Side-chain substitutions in a nanobody designed against a Cytophagales DUF2384 protein

The site on this target, a DUF2384 domain-containing protein from Cytophagales, posed a problem of mixed chemistry. Its helices placed hydrophobic side chains close to both acidic and basic ones, and an adjoining loop offered glutamines and backbone groups for hydrogen bonding. A binder had to cover the nonpolar surface while accommodating the charged and polar groups around it. None of the binders described here was made or assayed, and all structures and effects on binding are computed predictions.

Target sequence: MVLEARKGVPATTAFEVAEAFQLQANELEAIYELSTKTLRNYSQEKKPLSPASSEKTLKIIALYNLGVEVFGEAAAFLRWLDKPAHGLDGEVPLKLLETTGGIDLVTEELQRIAHGDLS

Starting nanobody sequence: QVQLVESGGGLVQAGGSLRLACIASGRTDSIAYMAWFRQAPGKEREFVAAINWDIGSTYYGESVKGRFTISRDNAKNTVYLQMNRLKPEDTAVYFCAASNSFSRVRVLRGNPAFWGQGTQVTVSS

Predicted complex (target, then binder):
């Protein structure tokens, strides 16, 4: 995963993420810190995302797969993403995806939900 | 902020073909999906077809699968609907639509952000 990020994930993958997560354009732009126009230019020119954006994309894809597994279906996972989460101190998980640290926090919360963590 | 203009409607015999076009102008960089809907007299607006602007994936209403094809020309900001093997029940006003959301569900449920004025398609028996 990390080595694949250094080679660059195709920019078209950002739009696949947008479709899977049912993003608004401004949410996609916030995650990648690029306008949809710029992302489209990269995709049409078959350019890769930056190494940092590529790593973020791979983490987001892994997070999506985990979330669907935890909730049993995509619709349930996406509903959880869009609402304040108790295990994340009331933060909305979708908004945390804008940073690698936030992605890691959401991933950890999904892992806790999957394992029924009792502390 | 997006203008959509349809063309290509008309009168055609059953079994015939028509090709609709929809040209988008204005703030087209916000478009995530383009779609076609139709409305027959006395009926509710019906989803016909949609295309993801960026990855080109296509979706069709059950009544038109195998007969209609949606396509796009991003250089011309244009989406097309090729309608083959037309039936009298295809008679309707056809509307072009655009969504600024990457949610396929929102598009399929008939809630896109922008609409054209429509073009009449009449299929005679």

In the starting model, all three complementarity-determining regions (CDRs) of the nanobody reached the target. CDR1 and CDR2 met helical residues around target F15, E19 and R40, while CDR3 lay along target Q22 to A25 and the neighbouring hydrophobic surface. Residues are numbered sequentially along each chain, without an antibody numbering scheme. Each mutant was built on, and compared with, the best design at that point, called the parent sequence.

(1) As a result of S103P, in CDR3, predicted affinity decreased. Binder S103 had rested against Q22 in the target loop and formed a hydrogen bond with it. The proline could not be placed reliably in the model, so its contacts were uncertain. Proline has no hydroxyl group and restricts the backbone, and either property may have disturbed the fit that serine made with Q22. The starting design remained the parent sequence.

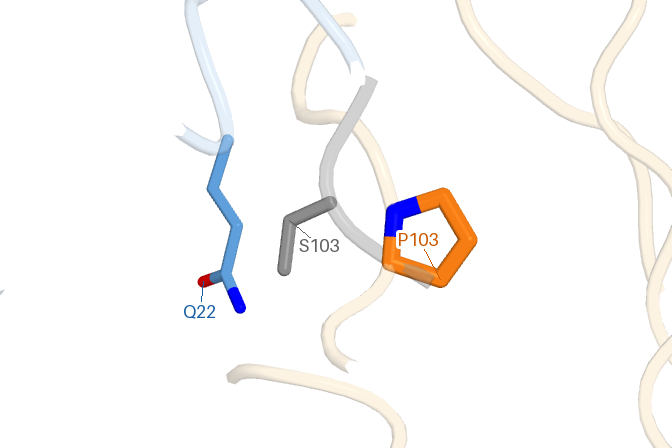
The S103P substitution is shown beside target Q22, with the old side chain in gray, the new one in orange and the target residue in blue. The close-ups each come from a single predicted structure, whose polar contacts are dashed; the text goes by what most predictions agree on, which may be fewer bonds.

(2) With I55L adopted in CDR2, the target was predicted to be held more tightly. Leucine lay against the helical target residues F15 and E16, as isoleucine had, and elsewhere binder R104 gained a salt bridge to target E19. The two side chains are hydrophobic isomers, but leucine branches one carbon farther from the backbone. That shape may have suited the helix surface better, although the new salt bridge could also have contributed. I55L was carried forward.

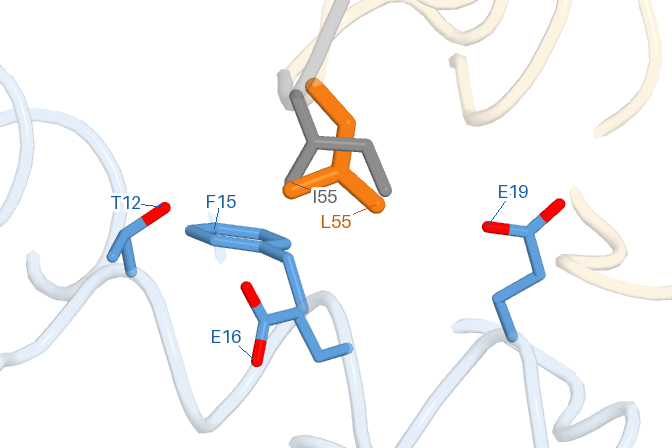
The I55L substitution is shown with target T12, F15, E16 and E19.

(3) All told, the S103Y mutant was predicted to bind the target more weakly. Tyrosine stayed in contact with target Q22 but did not reproduce the hydrogen bond made by serine. Binder Y59 also lost its hydrogen bond to target E19, and binder F102 no longer packed against target L23. The large ring probably could not put its hydroxyl where that of serine had been, and it may have displaced the neighbouring part of CDR3. Serine was retained.

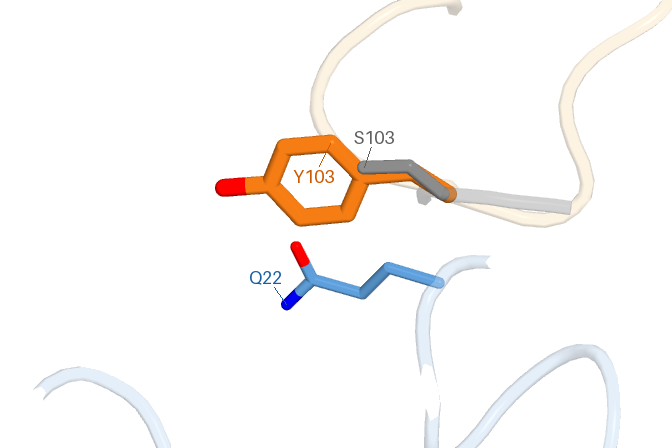
The S103Y substitution is shown with target Q22.

(4) Following Y33H, in CDR1, computed affinity held about level. Binder Y33 had formed a hydrogen bond with target E19, whereas the shorter histidine scarcely reached that residue. The lost bond carried no evident cost, which suggested that it contributed little net stability, as can happen when water is available to replace a polar partner. The parent sequence kept its tyrosine.

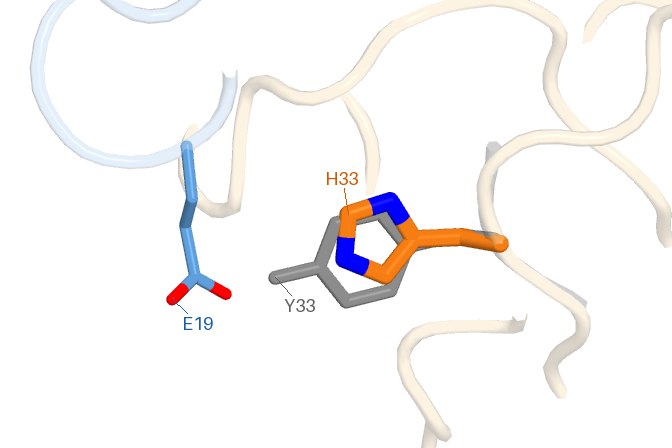
The Y33H substitution is shown with target E19.

(5) Were S103T adopted, the target would be held more weakly, according to the prediction. Threonine preserved both the hydroxyl group and the packing against target Q22, but its hydrogen bond went to the backbone of that glutamine. A hydroxyl alone was therefore not sufficient at this CDR3 position. The added methyl group may have prevented the bonding geometry available to the smaller serine. The substitution was not kept.

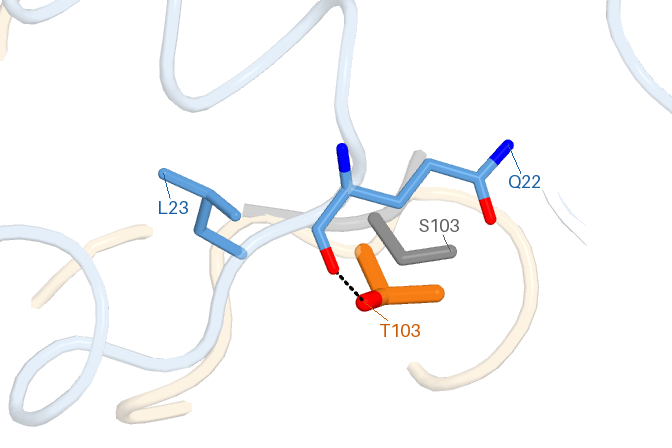
The S103T substitution is shown with target Q22 and L23.

(6) Overall, the F102Y mutant was predicted to bind the target far more strongly. Binder F102, in CDR3, had occupied a hydrophobic patch formed by target F15, A18, L23, A25 and L28. Tyrosine kept the packing with F15, A18 and L28 and the main-chain hydrogen bond with L23, but no longer packed against L23 or A25. Around target E19, binder Y33 gained a packing contact and binder Y59 lost its hydrogen bond. These changes did not readily explain so large a gain, and no hydrogen bond was identified for the new hydroxyl. One possibility was that a ring with a polar tip sat more favorably in a patch bordered by charged residues. F102Y joined I55L in the parent sequence.

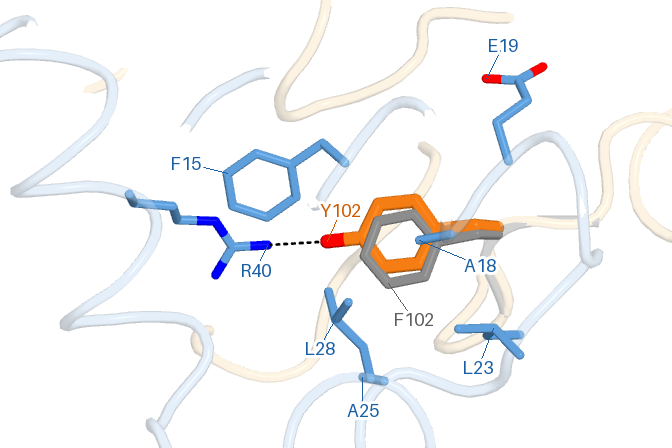
The F102Y substitution is shown with target F15, A18, E19, L23, A25, L28 and R40.

(7) After N100Q, in CDR3, predicted affinity was essentially unchanged. Both asparagine and glutamine formed a hydrogen bond from their own backbone to that of target A25. Because this contact used only main-chain atoms, lengthening the amide side chain by one methylene group presumably had little to disturb. The parent sequence retained N100.

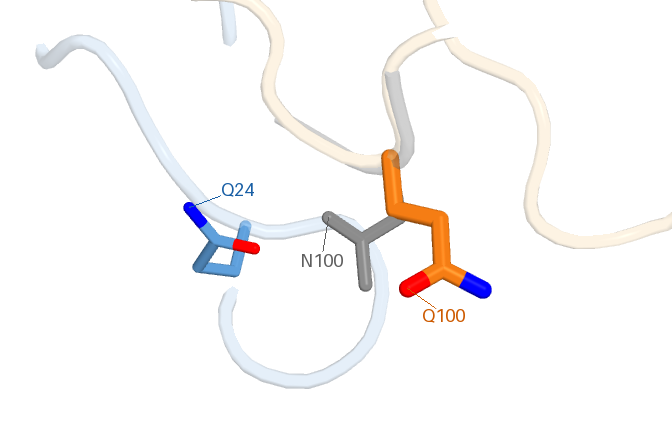
The N100Q substitution is shown with target Q24.

(8) With V105T in place in CDR3, the target was expected to be held about equally tightly. Valine had only grazed target Q22, and the similarly shaped but more polar threonine made no persistent contact with the target. Binder Y33 also ceased to pack against target E19, without apparent penalty. Position 105 seemed too peripheral for this change in polarity to matter, and valine was kept.

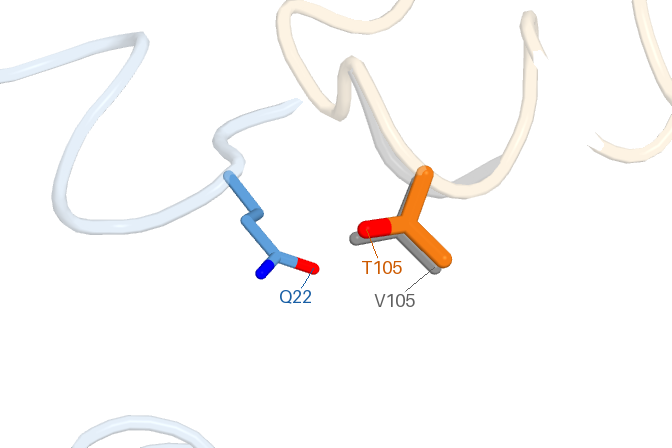
The V105T substitution is shown with target Q22.

(9) On balance, the Y59F mutant was modelled as binding much like the parent sequence. Binder Y59, in CDR2, had already lost its hydrogen bond to target E19 when F102Y was introduced, and both tyrosine and phenylalanine made only marginal contact there. Removing the hydroxyl thus probably removed little of value. The packing of binder Y33 against E19 was again absent. Y59F was not carried forward.

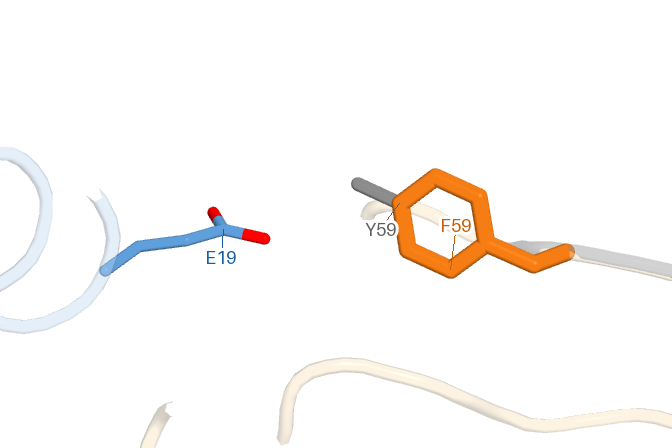
The Y59F substitution is shown with target E19.

(10) Upon the substitution T28Y, in CDR1, computed affinity stayed about the same. Threonine had made only glancing contact with target R40, and tyrosine did no more. An aromatic ring can stack against arginine, but this position apparently lay too far toward the edge of the interface for that to occur. The parent sequence was unchanged.

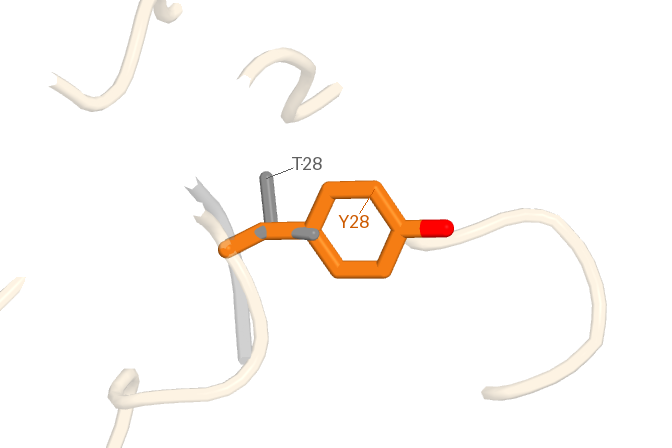
The T28Y substitution is shown alone, with no target residue near enough to be drawn.

(11) Were R104Q adopted in CDR3, the predicted hold on the target would be about as tight as before. Binder R104 had formed a salt bridge with target E19 after I55L, but in the current parent sequence it only brushed that residue. Glutamine made no lasting target contact. The other binder residues around E19 rearranged, with L55 gaining a packing contact, Y59 regaining its hydrogen bond and Y33 losing its packing. The positive charge appeared dispensable, either because it contributed little or because these shifts compensated for it. R104 was retained.

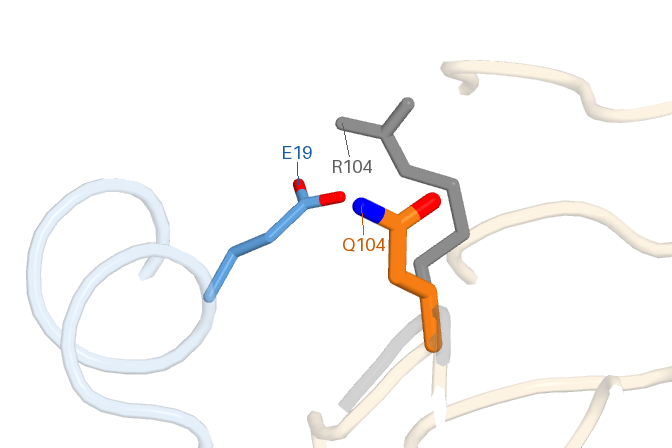
The R104Q substitution is shown with target E19.

(12) All told, the A113G mutant was predicted to bind the target more strongly. Neither alanine nor glycine at this CDR3 position was in sustained contact with the target, so the contacts did not explain the gain. Glycine permits backbone conformations that are unfavorable for alanine and might have helped the loop settle into its bound shape, but this remained conjecture. A113G was added to the parent sequence alongside I55L/F102Y.

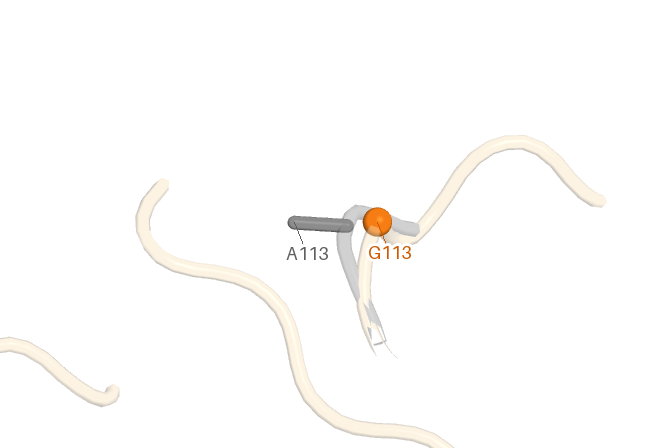
The A113G substitution is shown alone, as no target residue lies close enough to be drawn.

(13) As a result of D54L, in CDR2, predicted affinity fell sharply. Binder D54 had packed against target F15 and R40 and formed a salt bridge with R40. Leucine kept both packing contacts and also reached target S43, but it could not pair with the charge of the arginine. Elsewhere, binder R104 gained a salt bridge with target E19 and binder Y33 lost its packing there. The likeliest cause of the decline was that R40 now faced a hydrocarbon in place of a counter-charge, a loss that the added contacts did not offset. Aspartate was kept.

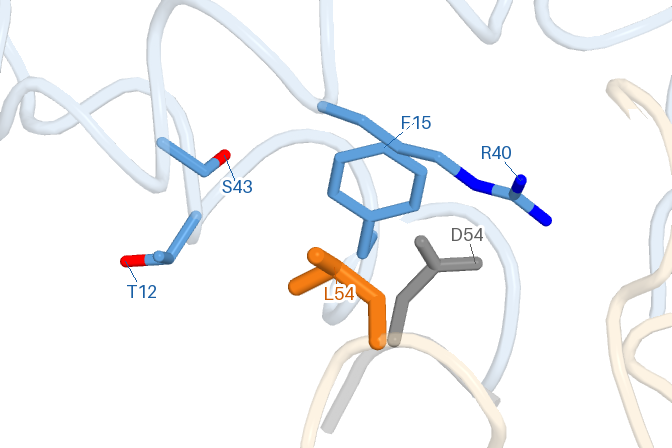
The D54L substitution is shown with target T12, F15, R40 and S43.

(14) With L55K introduced in CDR2, the target was expected to be held far more weakly. Lysine formed a salt bridge with target E19 but gave up the packing that leucine had made against target F15 and E16. Binder Y102 gained contact with target A25, and binder Y33 lost its packing against E19. Together with the result for I55L, this suggested that position 55 needed a well-shaped hydrophobic side chain on the helix. A surface ion pair, whose partners must shed water to meet, was apparently a poor replacement. Leucine remained in the parent sequence.

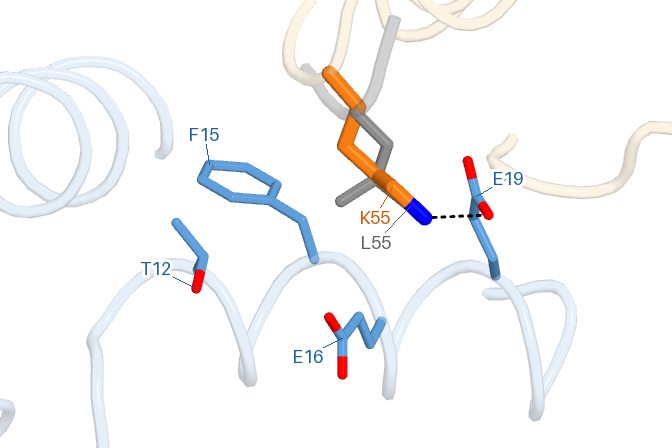
The L55K substitution is shown with target T12, F15, E16 and E19.

(15) Taken as a whole, the S103I mutant was computed to bind the target much more weakly. Isoleucine lay against target Q22 without forming a hydrogen bond, and the nearby binder S101 exchanged its hydrogen bond with target Q24 for simple packing. At target E19, binder L55 gained packing and Y59 a hydrogen bond while Y33 lost packing, but the same shifts had accompanied R104Q without penalty. The loss therefore more plausibly arose along the target loop, where a branched nonpolar side chain disrupted polar contacts. Like proline, tyrosine and threonine, isoleucine was not carried forward.

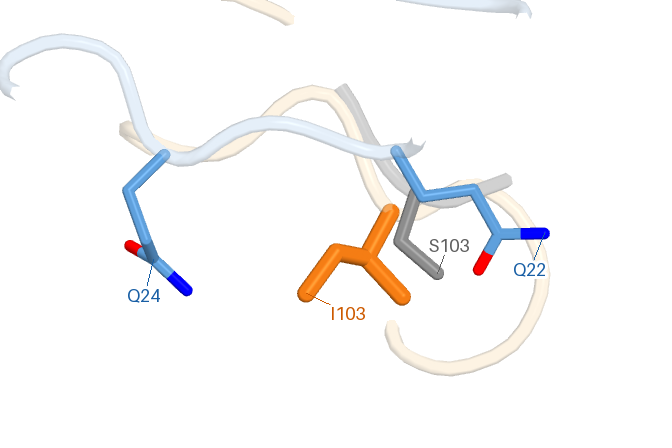
The S103I substitution is shown with target Q22 and Q24.

(16) As a consequence of I31E, in CDR1, predicted affinity decreased greatly. Both residues formed a hydrogen bond to target R40 through their backbone, and glutamate gained no salt bridge with that arginine. The only other change, loss of binder Y33 packing against target E19, had also occurred in neutral mutants, so the contacts did not account for the result. Isoleucine may have supported the conformation of CDR1 in a way that a charged side chain could not. I31 was retained.

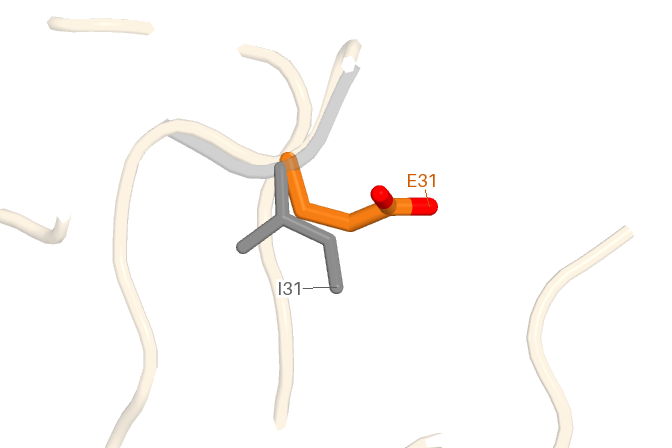
The I31E substitution is shown alone, with no target residue close enough to appear.

The best design overall was I55L/F102Y/A113G. It was predicted to bind far more strongly than the starting nanobody, and its interface was modelled with confidence.

Final nanobody sequence: QVQLVESGGGLVQAGGSLRLACIASGRTDSIAYMAWFRQAPGKEREFVAAINWDLGSTYYGESVKGRFTISRDNAKNTVYLQMNRLKPEDTAVYFCAASNSYSRVRVLRGNPGFWGQGTQVTVSS

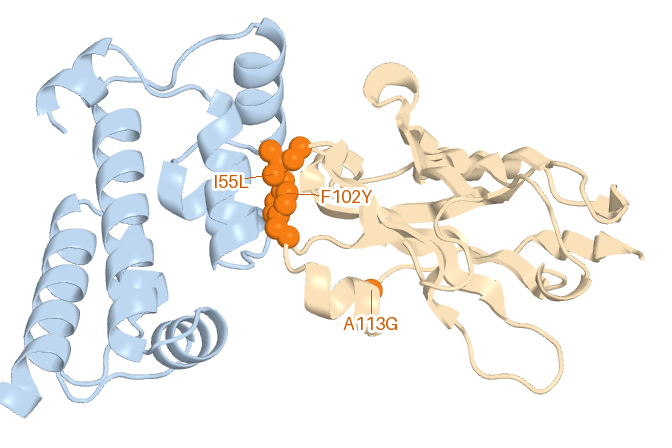
The whole final complex is shown with the target in pale blue, the binder in pale orange and the side chains that differ from the start as orange spheres.

For this target, the predictions favored a binder that covered the hydrophobic surface around target F15 and matched the polar groups beside it. At binder position 102, tyrosine was much preferred to phenylalanine against target F15, A18 and L28. At position 55, leucine was preferred against target F15 and E16, and at position 54, an aspartate paired with target R40. Position 103 called for the small, hydrogen-bonding serine against target Q22. Isoleucine at 31 and glycine at 113 were also favored, possibly through effects on loop shape. The interface was completed by backbone hydrogen bonds from binder D29, I31, N100 and Y102, and by hydrogen bonds from binder S101 to target Q24 and from binder Y33 and N52 to target E19.

The substitutions tried at binder positions 28, 33, 59, 100, 104 and 105 made little predicted difference. The predictions argued against replacing the acid at 54 with a hydrophobic residue, placing lysine at 55 or glutamate at 31, and making position 103 bulkier or more rigid. In particular, they did not favor giving up a hydrophobic side chain merely because the target carried a complementary charge nearby.